# Designing a nanobody against the ADA2a SWIRM domain

Target, the SWIRM domain of Arabidopsis thaliana transcriptional adapter ADA2a: PRIYSGLDTWDVDGLLGADLLSETEKKMCNETRILPVHYLKMLDILTREIKKGQIKKKSDAYSFFKVEPSKVDRVYDMLVHKGIGDST

Starting nanobody (VHH), 118 residues: EVQLVESGGGLVQPGGSLTLSCAASGSTISKNTLAWYRQAPGKKRELVAGILILGTLRYADSVKGRFTISRDNAKNSVYLQMNSLRAEDTAVYYCAVLELDDGATVHWGQGTLVTVSS

Folding the sequences together gives this model.
């Protein structure tokens, strides 16, 4: 779904789950048009699968989600920034 | 139907401790994002603490190191341990369950008042 703030931009402030995101995470969700709750679900799945060894690089993650690989890349990069995934 | 019942609020002196409880029915907390929010008079509701679906914990900076969120899946309950309480922690505290399936829904409790006063 598309959300407008009256500035013709995607703005997650006030949406369900946005309060749980850091400012950096909100910026990423705004740029990629990911809903906060979908981002939180993606983050949990990625964290679990990385820790289990099922995901060792960014492209391993693509089959776990139905969204464009570019969105998966951005969420994966967020996890790497947090020190969970492979930094390469 | 989802119902959330908070308890454990009350009057406490600065430096004291309280444990808040939130019992859920109609929703399985182990499958959902859980949170405590608070609202002081004249202020916007703010996040206090959250547990993401796979156990990741989030805290507001103002409470980090003093508050601990936890859950008991067998009792379908979520808790907030509040230590080293300060006057600025005075607020109504709300339990929230964020169901992250289609339609993403927030369920709120009625709130429990915490007053920190000497």
């Amino acid at each position: 779904p598309r959300i407008y703030s009256g500035l013709d931009t995607w703005d997650v402030d006030g949406l369900l789950g946005a309060d749980l995101l850091s400012e950096t995470e909100k910026k990423m969700c705004n740029e990629t048009r990911i809903l906060p709750v979908h981002y939180l679900k993606m983050l949990d799945i990625l964290t679990r699968e990385i820790k289990k060894g099922q995901i060792k690089k960014k492209s391993d993650a693509y089959s776990f989600f139905k969204v464009e690989p570019s969105k998966v890349d951005r969420v994966y990069d967020m996890l790497v920034h947090k020190g969970i995934g492979d930094s390469t | 139907e989802v119902q959330l019942v908070e308890s454990g609020g009350g009057l406490v002196q600065p430096g004291g401790s309280l444990t808040l409880s939130c019992a859920a029915s109609g929703s399985t907390i182990s499958k959902n994002t859980l949170a405590w929010y608070r609202q002081a008079p004249g202020k916007k509701r703010e996040l206090v603490a959250g547990i993401l679906i796979l156990g990741t914990l989030r805290y507001a900076d103002s409470v980090k190191g003093r508050f601990t969120i936890s859950r008991d899946n067998a009792k379908n309950s979520v808790y907030l341990q509040m230590n080293s309480l300060r006057a600025e922690d005075t607020a109504v505290y709300y339990c929230a369950v964020l169901e992250l399936d289609d339609g993403a829904t927030v369920h709120w409790g009625q709130g429990t008042l915490v007053t920190v006063s000497s």

The site on the target is mostly helical, with L16, G17 and I84 in loops. It offers nonpolar side chains (L16, L20, V37, L40, L43, L79, I84) alongside acidic D19 and D44, polar T47, and basic K41, K51 and K82. Numbering is sequential along each chain and follows no antibody scheme.

All structures and binding outcomes here are computed predictions, and none is measured. Each trial makes replacements in the current lead, the best design so far, within its binding loops CDR1, CDR2 and CDR3. The first lead is the starting design, which cannot be placed reliably on the target.

## Binder positions 54 and 58

Trial 1 is L54->S + R58->V in CDR2 + A104->P in CDR3. Versus the current lead, this variant is predicted to be an equally good binder. It trims a leucine, removes a charge and stiffens a loop, but its position on the target stays uncertain, leaving no contacts to interpret.

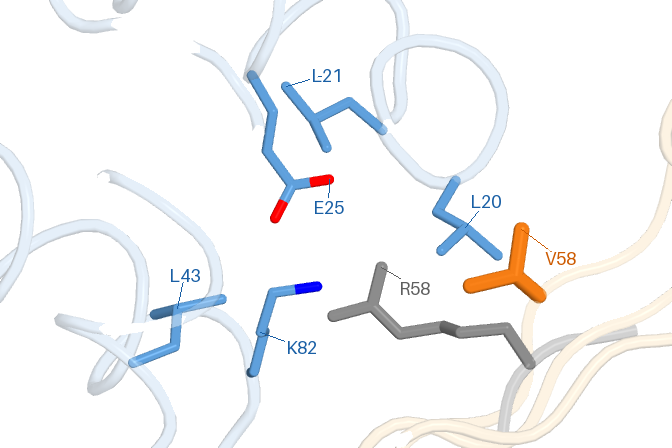
R58->V with target L20, E25 and K82; close-ups show the old side chain in gray, the new one in orange and target residues in blue. Here and below, any dashes link polar atoms that lie close in one sampled model; only those that persist from model to model count as bonds in the text.

Trial 2, L54->R + R58->N + V106->E, is compared with the current lead, and its predicted binding is worse. An arginine moves along CDR2 and CDR3 gains an acid. Neither design has a dependable pose, so the cause is unknown.

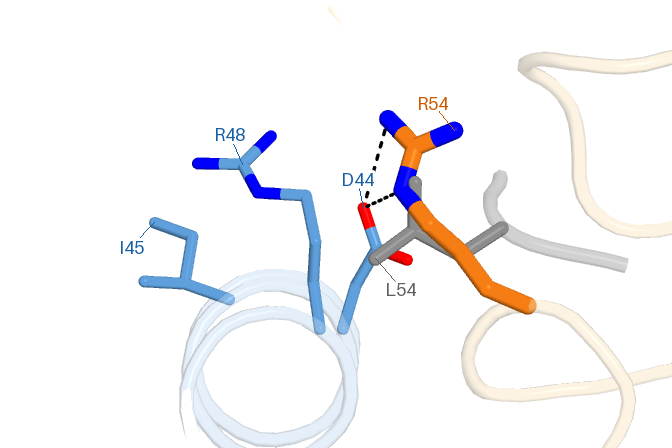
L54->R with target D44, I45 and R48.

In trial 3, once L54->S + R58->K + D101->T is made, the modelled interaction stays about the same. Keeping a positive charge at 58 while removing a CDR3 acid yields no settled binding mode, and the starting design remains the lead.

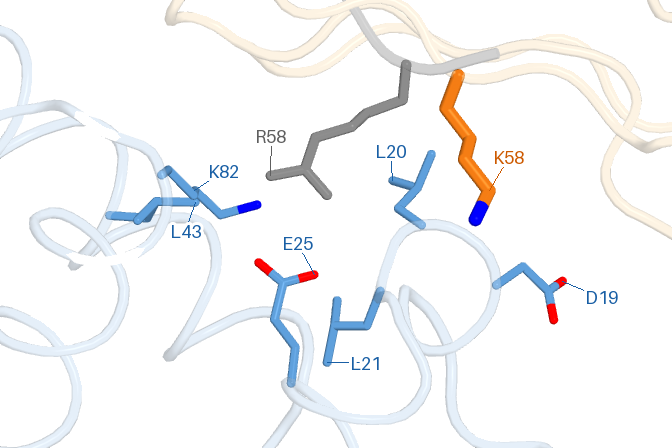
R58->K with target D19, L20, E25 and K82.

## The three loops around target L20 and L40

Trial 4 is T33->I in CDR1 + L54->S. Versus the current lead, this is predicted to be the stronger binder, and both replacements carry forward. A credible pose now appears, with I33 resting on target L20 and L40 and S54 grazing target T47. Trading a hydroxyl for a larger hydrocarbon plausibly suits those leucines. S54 also appears in trials 1 and 3 without a gain, which hints at I33, but neither replacement is tested alone.

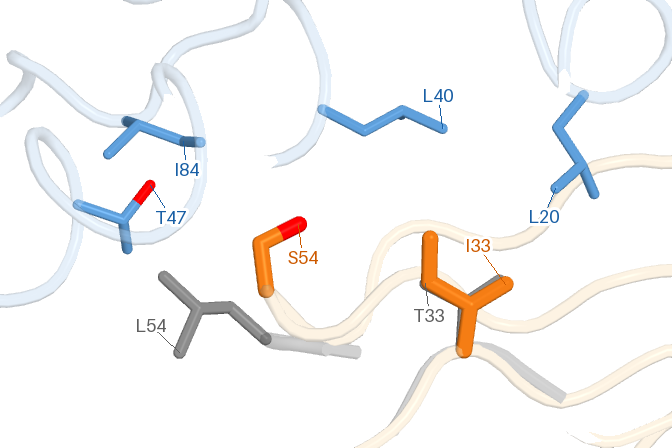
T33->I + L54->S with target L20, L40 and T47, the old binder laid onto the new pose.

Trial 5 sets L100->D + A104->E + V106->S, all in CDR3, against the current lead. Its computed binding is equivalent, and it is not kept. L100 lies against target V37, L40 and K41, with a backbone hydrogen bond to the lysine. D100 gives up that bond and target L40 but forms a salt bridge to target K41. Residue 104 moves from target V37 to P1, while 106 stays on target L16.

The pose also shifts: binder I53 and S54 gain hydrogen bonds to target D44, and binder Y37 loses one to target D19. The gains and losses may simply cancel.

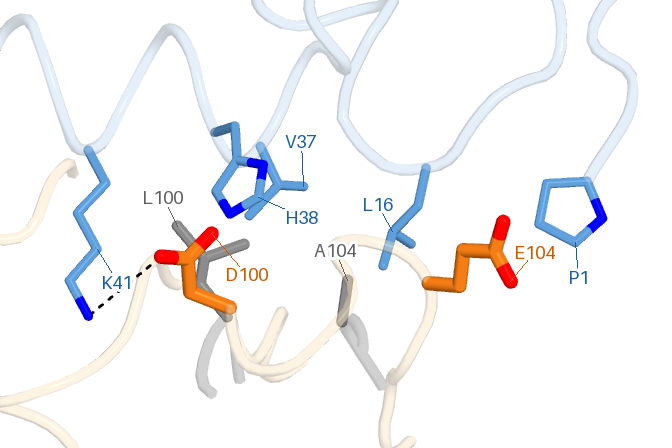
L100->D + A104->E with target P1, V37 and K41, the old binder laid onto the new pose.

In trial 6, once T56->I + R58->V + V106->E is made, the predicted interaction is strengthened, giving a new lead. T56 has no steady partner, whereas I56 reaches nonpolar target I84. R58 bonds to the backbone of target L20 and pairs with target E25, but sits near the like charge of target K82; V58 only brushes L20. Residue 106 keeps target L16. The added nonpolar contact and the removal of repulsion could both help, though this trial cannot separate them.

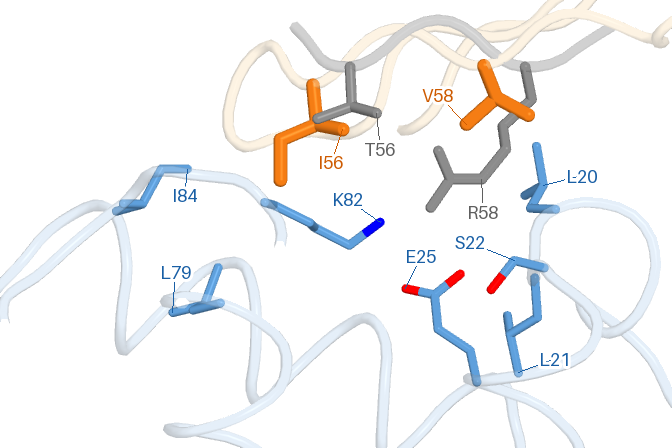
T56->I + R58->V with target L20, E25, K82 and I84.

Trial 7 is L98->Q + L100->W + T105->I in CDR3. Versus the current lead, it is expected to be a far weaker binder. In the lead, L98 covers target L16, T105 skims it, and L100 spans target V37, L40 and K41. The variant cannot be placed reliably. A polar amide at 98 or a bulky ring at 100 may disrupt this aliphatic packing.

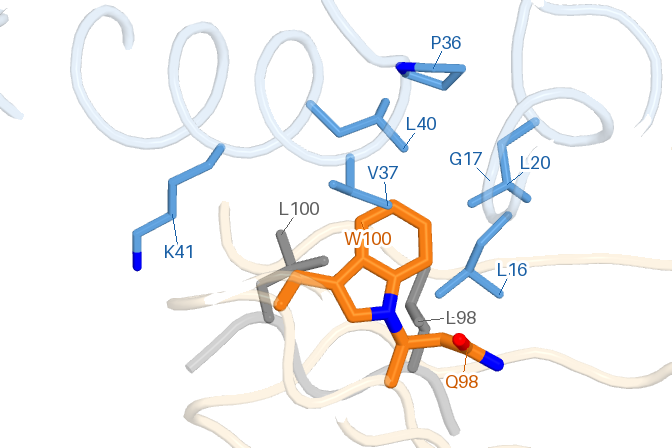
L98->Q + L100->W with target L16, V37, L40 and K41.

Trial 8, I33->K + I53->K + S54->K, is weighed against the current lead, and its predicted binding is far worse. The lead places I33 on target L20 and L40, I53 on target D44, and S54 on target T47; the variant has no trustworthy pose. Burying lysine among leucines would be costly, and the clustered positive charges may repel each other despite the nearby acid.

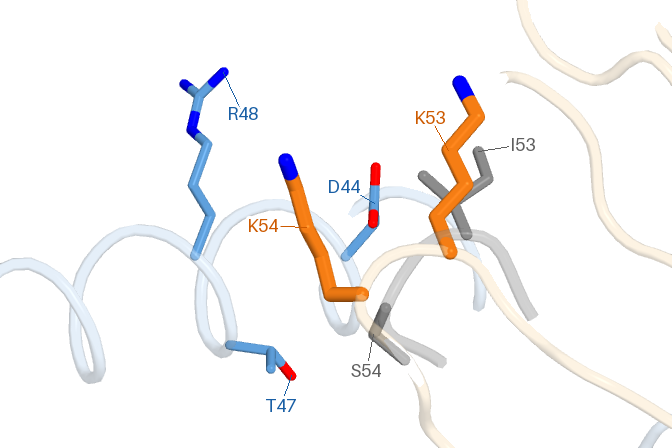
I53->K + S54->K with target D44, T47 and R48.

In trial 9, once L34->M + A104->P + T105->S is made, the modelled interaction is strengthened, and all three carry forward. CDR1 residue 34 has no steady target contact in either form, and 105 still only skims target L16. A104 touches target L16 and V37, while P104 keeps just V37. The contacts do not explain the gain, which might come from loop shape or internal packing.

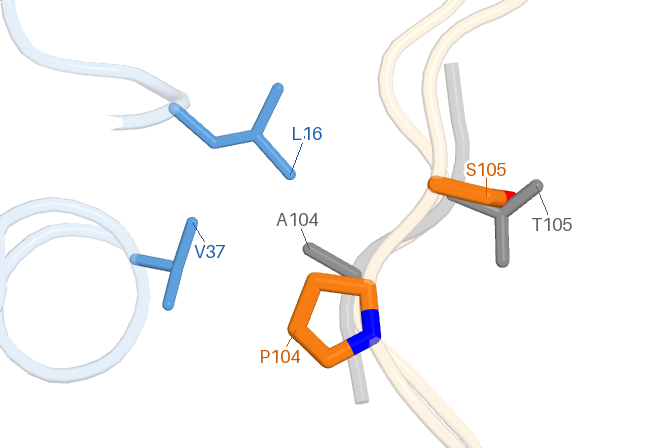
A104->P + T105->S with target L16 and V37.

Trial 10 is L52->W alone, in CDR2. Versus the current lead, it is predicted to be the weaker binder. L52 sits on target L40, and tryptophan reaches target L20 as well. Other contacts rearrange: binder R45 gains a salt bridge to target D19, binder L47 loses its hold on that residue, and I56 trades target K82 for T47. The large ring probably disturbs the surrounding fit by more than its extra contact is worth.

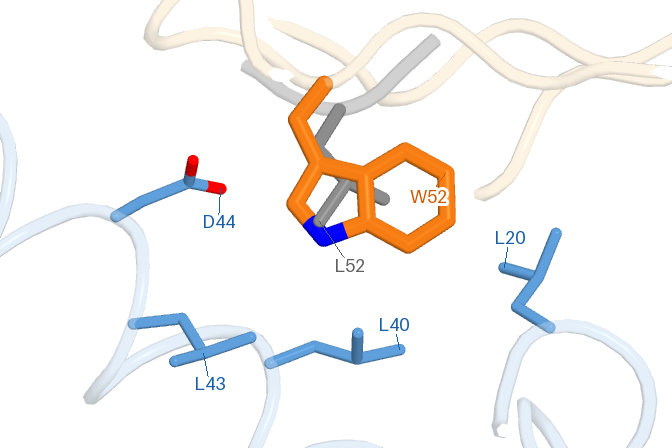
L52->W with target L20, L40, L43 and D44.

Trial 11 tests I33->A + L100->E against the current lead, and its computed binding is far worse. A33 loses target L40 and hardly reaches L20. E100 keeps only glancing contact with target V37, L40 and K41, and forms no salt bridge. Both replacements loosen nonpolar packing, which new contacts from binder L98 and P104 apparently cannot make up for. Trial 5 tolerates aspartate at 100, so charge there is not a sufficient explanation.

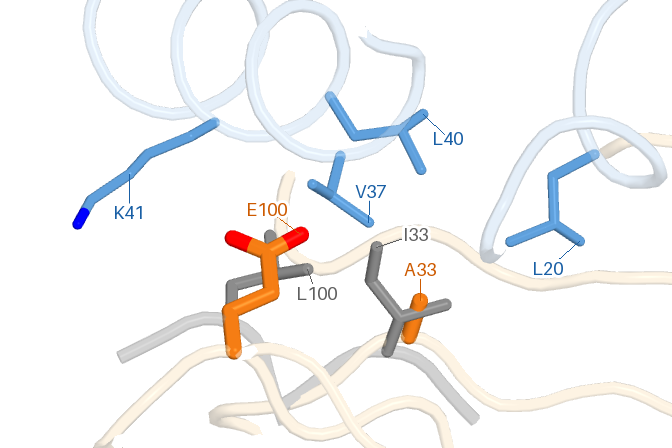
I33->A + L100->E with target L20, V37, L40 and K41.

## CDR3 near target L16 and V37, and the CDR2 edge

In trial 12, once P104->Y is made, the predicted interaction is preserved, and the lead keeps proline. Both rings lie on target V37. Binder L100 gains a backbone hydrogen bond to target K41 but loses target L40. Proline's rigidity therefore seems dispensable, and there appears to be room for a larger side chain.

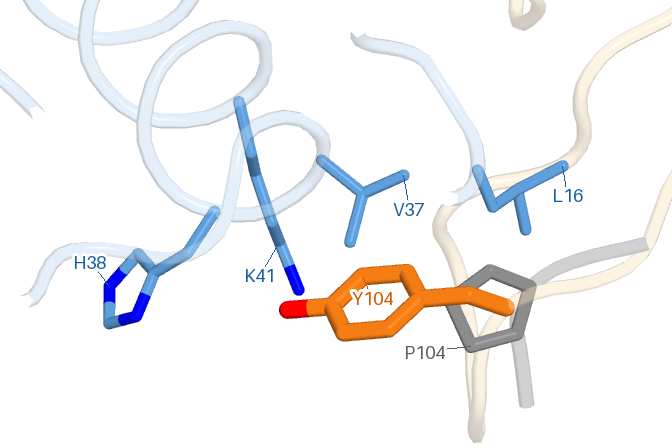
P104->Y with target L16, V37, H38 and K41.

Trial 13 is S54->N + P104->V. Versus the current lead, it is expected to bind far more weakly. S54 makes a backbone hydrogen bond to target D44, whereas N54 bonds to target T47 instead. V104 adds target L16 to V37. Elsewhere, I56 leaves target I84, L100 leaves target V37, E106 leaves target L16, and binder D101 approaches the like charge of target D44. These wider changes may explain the drop, but neither replacement can be singled out.

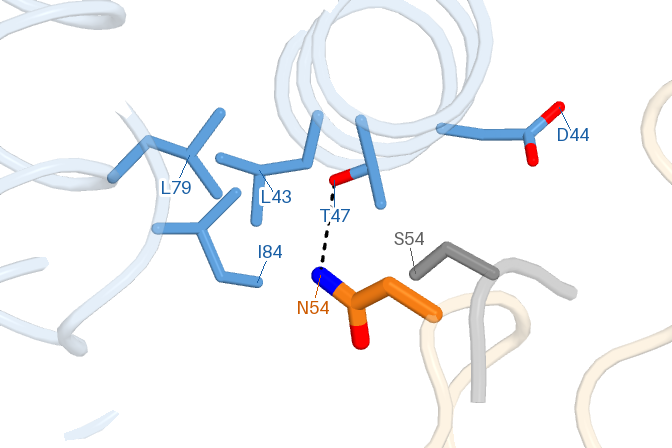
S54->N with target D44, T47 and I84.

Trial 14, E106->F, is compared with the current lead. Its modelled binding is equivalent, so glutamate stays. Either side chain lies against target L16, while L52 gains target L43 and D44 and L100 loses target L40. An acid and an aromatic ring doing equally well suggests that this position is undemanding.

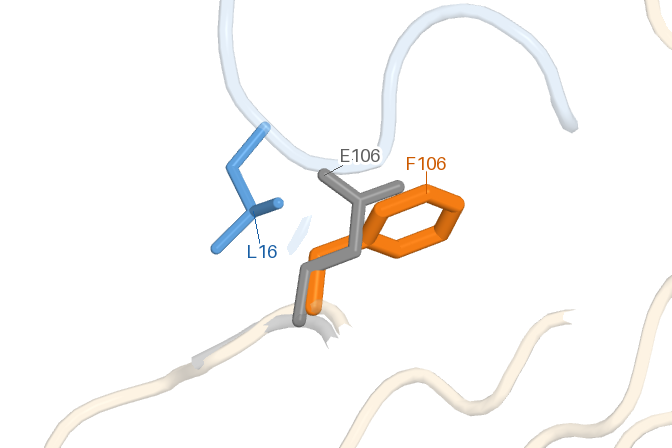
E106->F with target L16.

In trial 15, once V58->R restores the starting residue, the predicted interaction is about unchanged, and valine stays. Packing against target L20 gives way to a hydrogen bond with its backbone and a salt bridge to target E25. These polar bonds may only repay the cost of shedding water. The result suggests that the gain in trial 6 owes more to the replacements at 56 or 106.

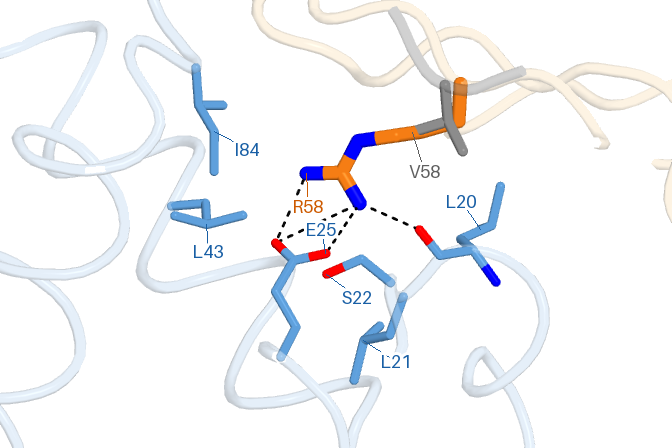
V58->R with target L20, S22 and E25.

Trial 16 is I53->N + P104->L. Versus the current lead, it is predicted to bind equally well and is not adopted. Residue 53 still touches target D44, and 104 still touches target V37. CDR2 gains contact with target L43 as CDR3 loses contacts with target L16 and L40, perhaps an even exchange.

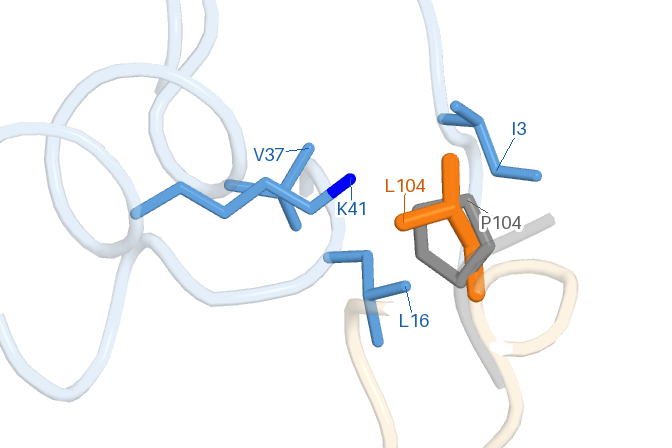
P104->L with target I3, L16, V37 and K41.

## CDR2 and CDR3 along target L40 and D44

Trial 17 sets L52->Y + V58->D + P104->S against the current lead, and its computed binding is far worse. The old side chains meet target L40, L20 and V37 respectively, but the variant finds no convincing pose. Tyrosine may crowd position 52, as tryptophan seems to, and aspartate could be repelled by target E25. Their separate effects are unknown.

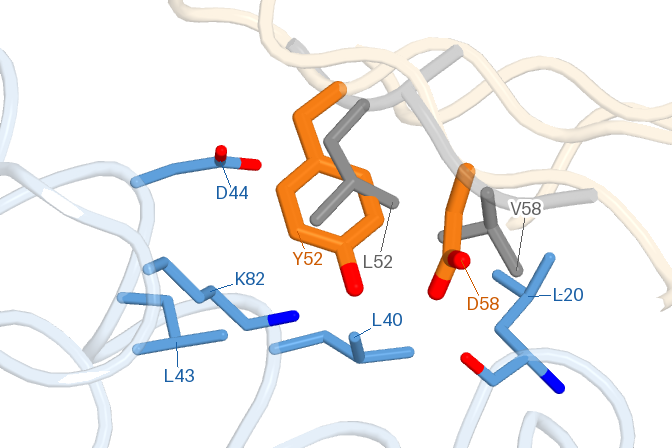
L52->Y + V58->D with target L20, L40, D44 and K82.

In trial 18, once L100->I is made, the predicted interaction is strengthened, and the variant becomes the lead. Both isomers contact target V37, L40 and K41, and I56 loses its contact with target K82. The gain belongs to this one replacement, although the contacts do not explain it. Branching closer to the backbone may fit the helix better or steady CDR3.

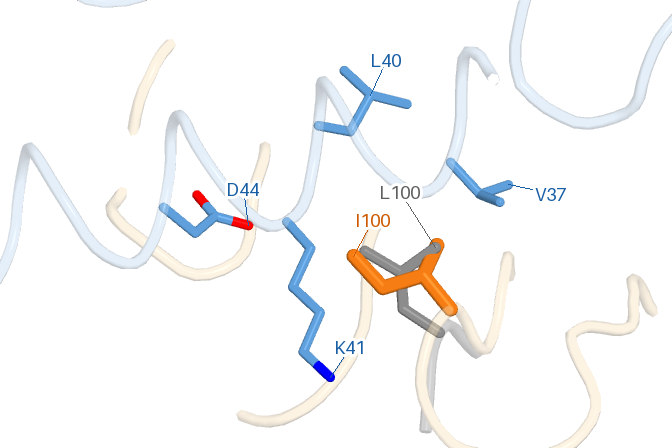
L100->I with target V37, L40, K41 and D44.

Trial 19 is G50->L + I53->H in CDR2. Versus the current lead, it is predicted to be a far weaker binder. G50 lies just within reach of target L20, and I53 both rests on target D44 and makes a backbone hydrogen bond to it. The variant's placement is unreliable. Since 53 accepts asparagine in trial 16, crowding at 50 is a reasonable suspect, but histidine is not ruled out.

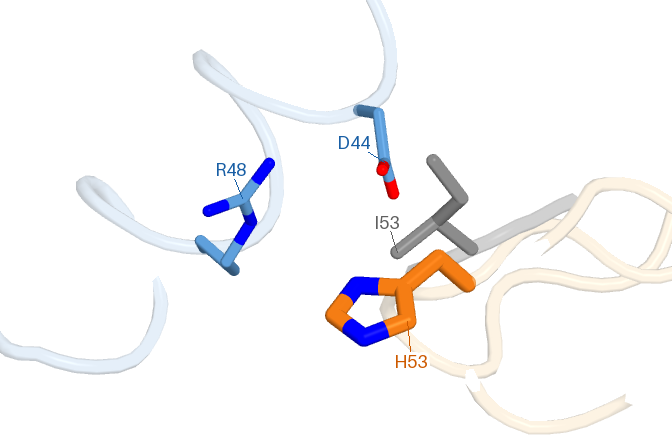
I53->H with target D44 and R48.

## The whole interface

The best design overall comes from trial 18 and carries T33->I + L34->M + L54->S + T56->I + R58->V + L100->I + A104->P + T105->S + V106->E. Its predicted binding is far better than that of the start, and its interface is modelled with confidence.

Final design: EVQLVESGGGLVQPGGSLTLSCAASGSTISKNIMAWYRQAPGKKRELVAGILISGILVYADSVKGRFTISRDNAKNSVYLQMNSLRAEDTAVYYCAVLEIDDGPSEHWGQGTLVTVSS

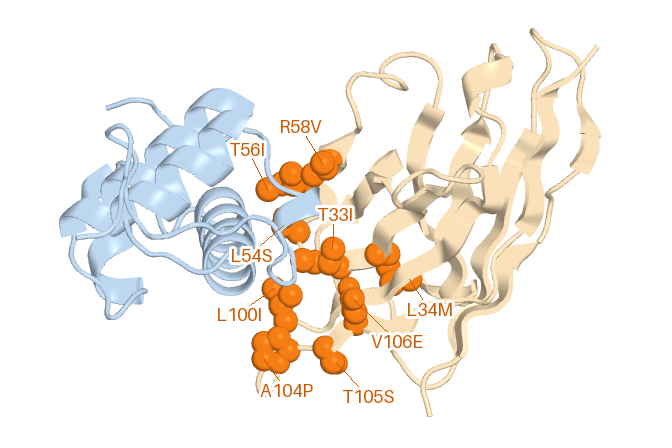
The final complex, with the target in pale blue, the binder in pale orange and side chains that differ from the start as orange spheres.

The predictions favor medium-sized aliphatic side chains over the target's nonpolar surface. Binder I33 bridges target L20 and L40, L52 meets target L40, I56 reaches target I84, and L98 covers target L16. At 100, over target V37, L40 and K41, isoleucine is preferred to leucine. The framework contributes too, with binder L47 against target D19 and L20.

Polar contacts border this packing in the model. The backbone at binder 53 and 54 and the small hydroxyl side chain of S54 bond to target D44. Binder Y37 bonds to target D19, and binder D101 pairs with target K41. There is more freedom at binder 58 (valine or arginine), 104 (proline or tyrosine) and 106 (glutamate or phenylalanine).

The predictions disfavor a large aromatic ring at 52. Combined replacements also caution, less directly, against alanine or lysine at 33, lysines at 53 and 54, asparagine at 54, aspartate at 58, glutamine at 98, tryptophan or glutamate at 100, and bulk at 50. Overall, they favor keeping a close nonpolar fit over adding size or extra salt bridges.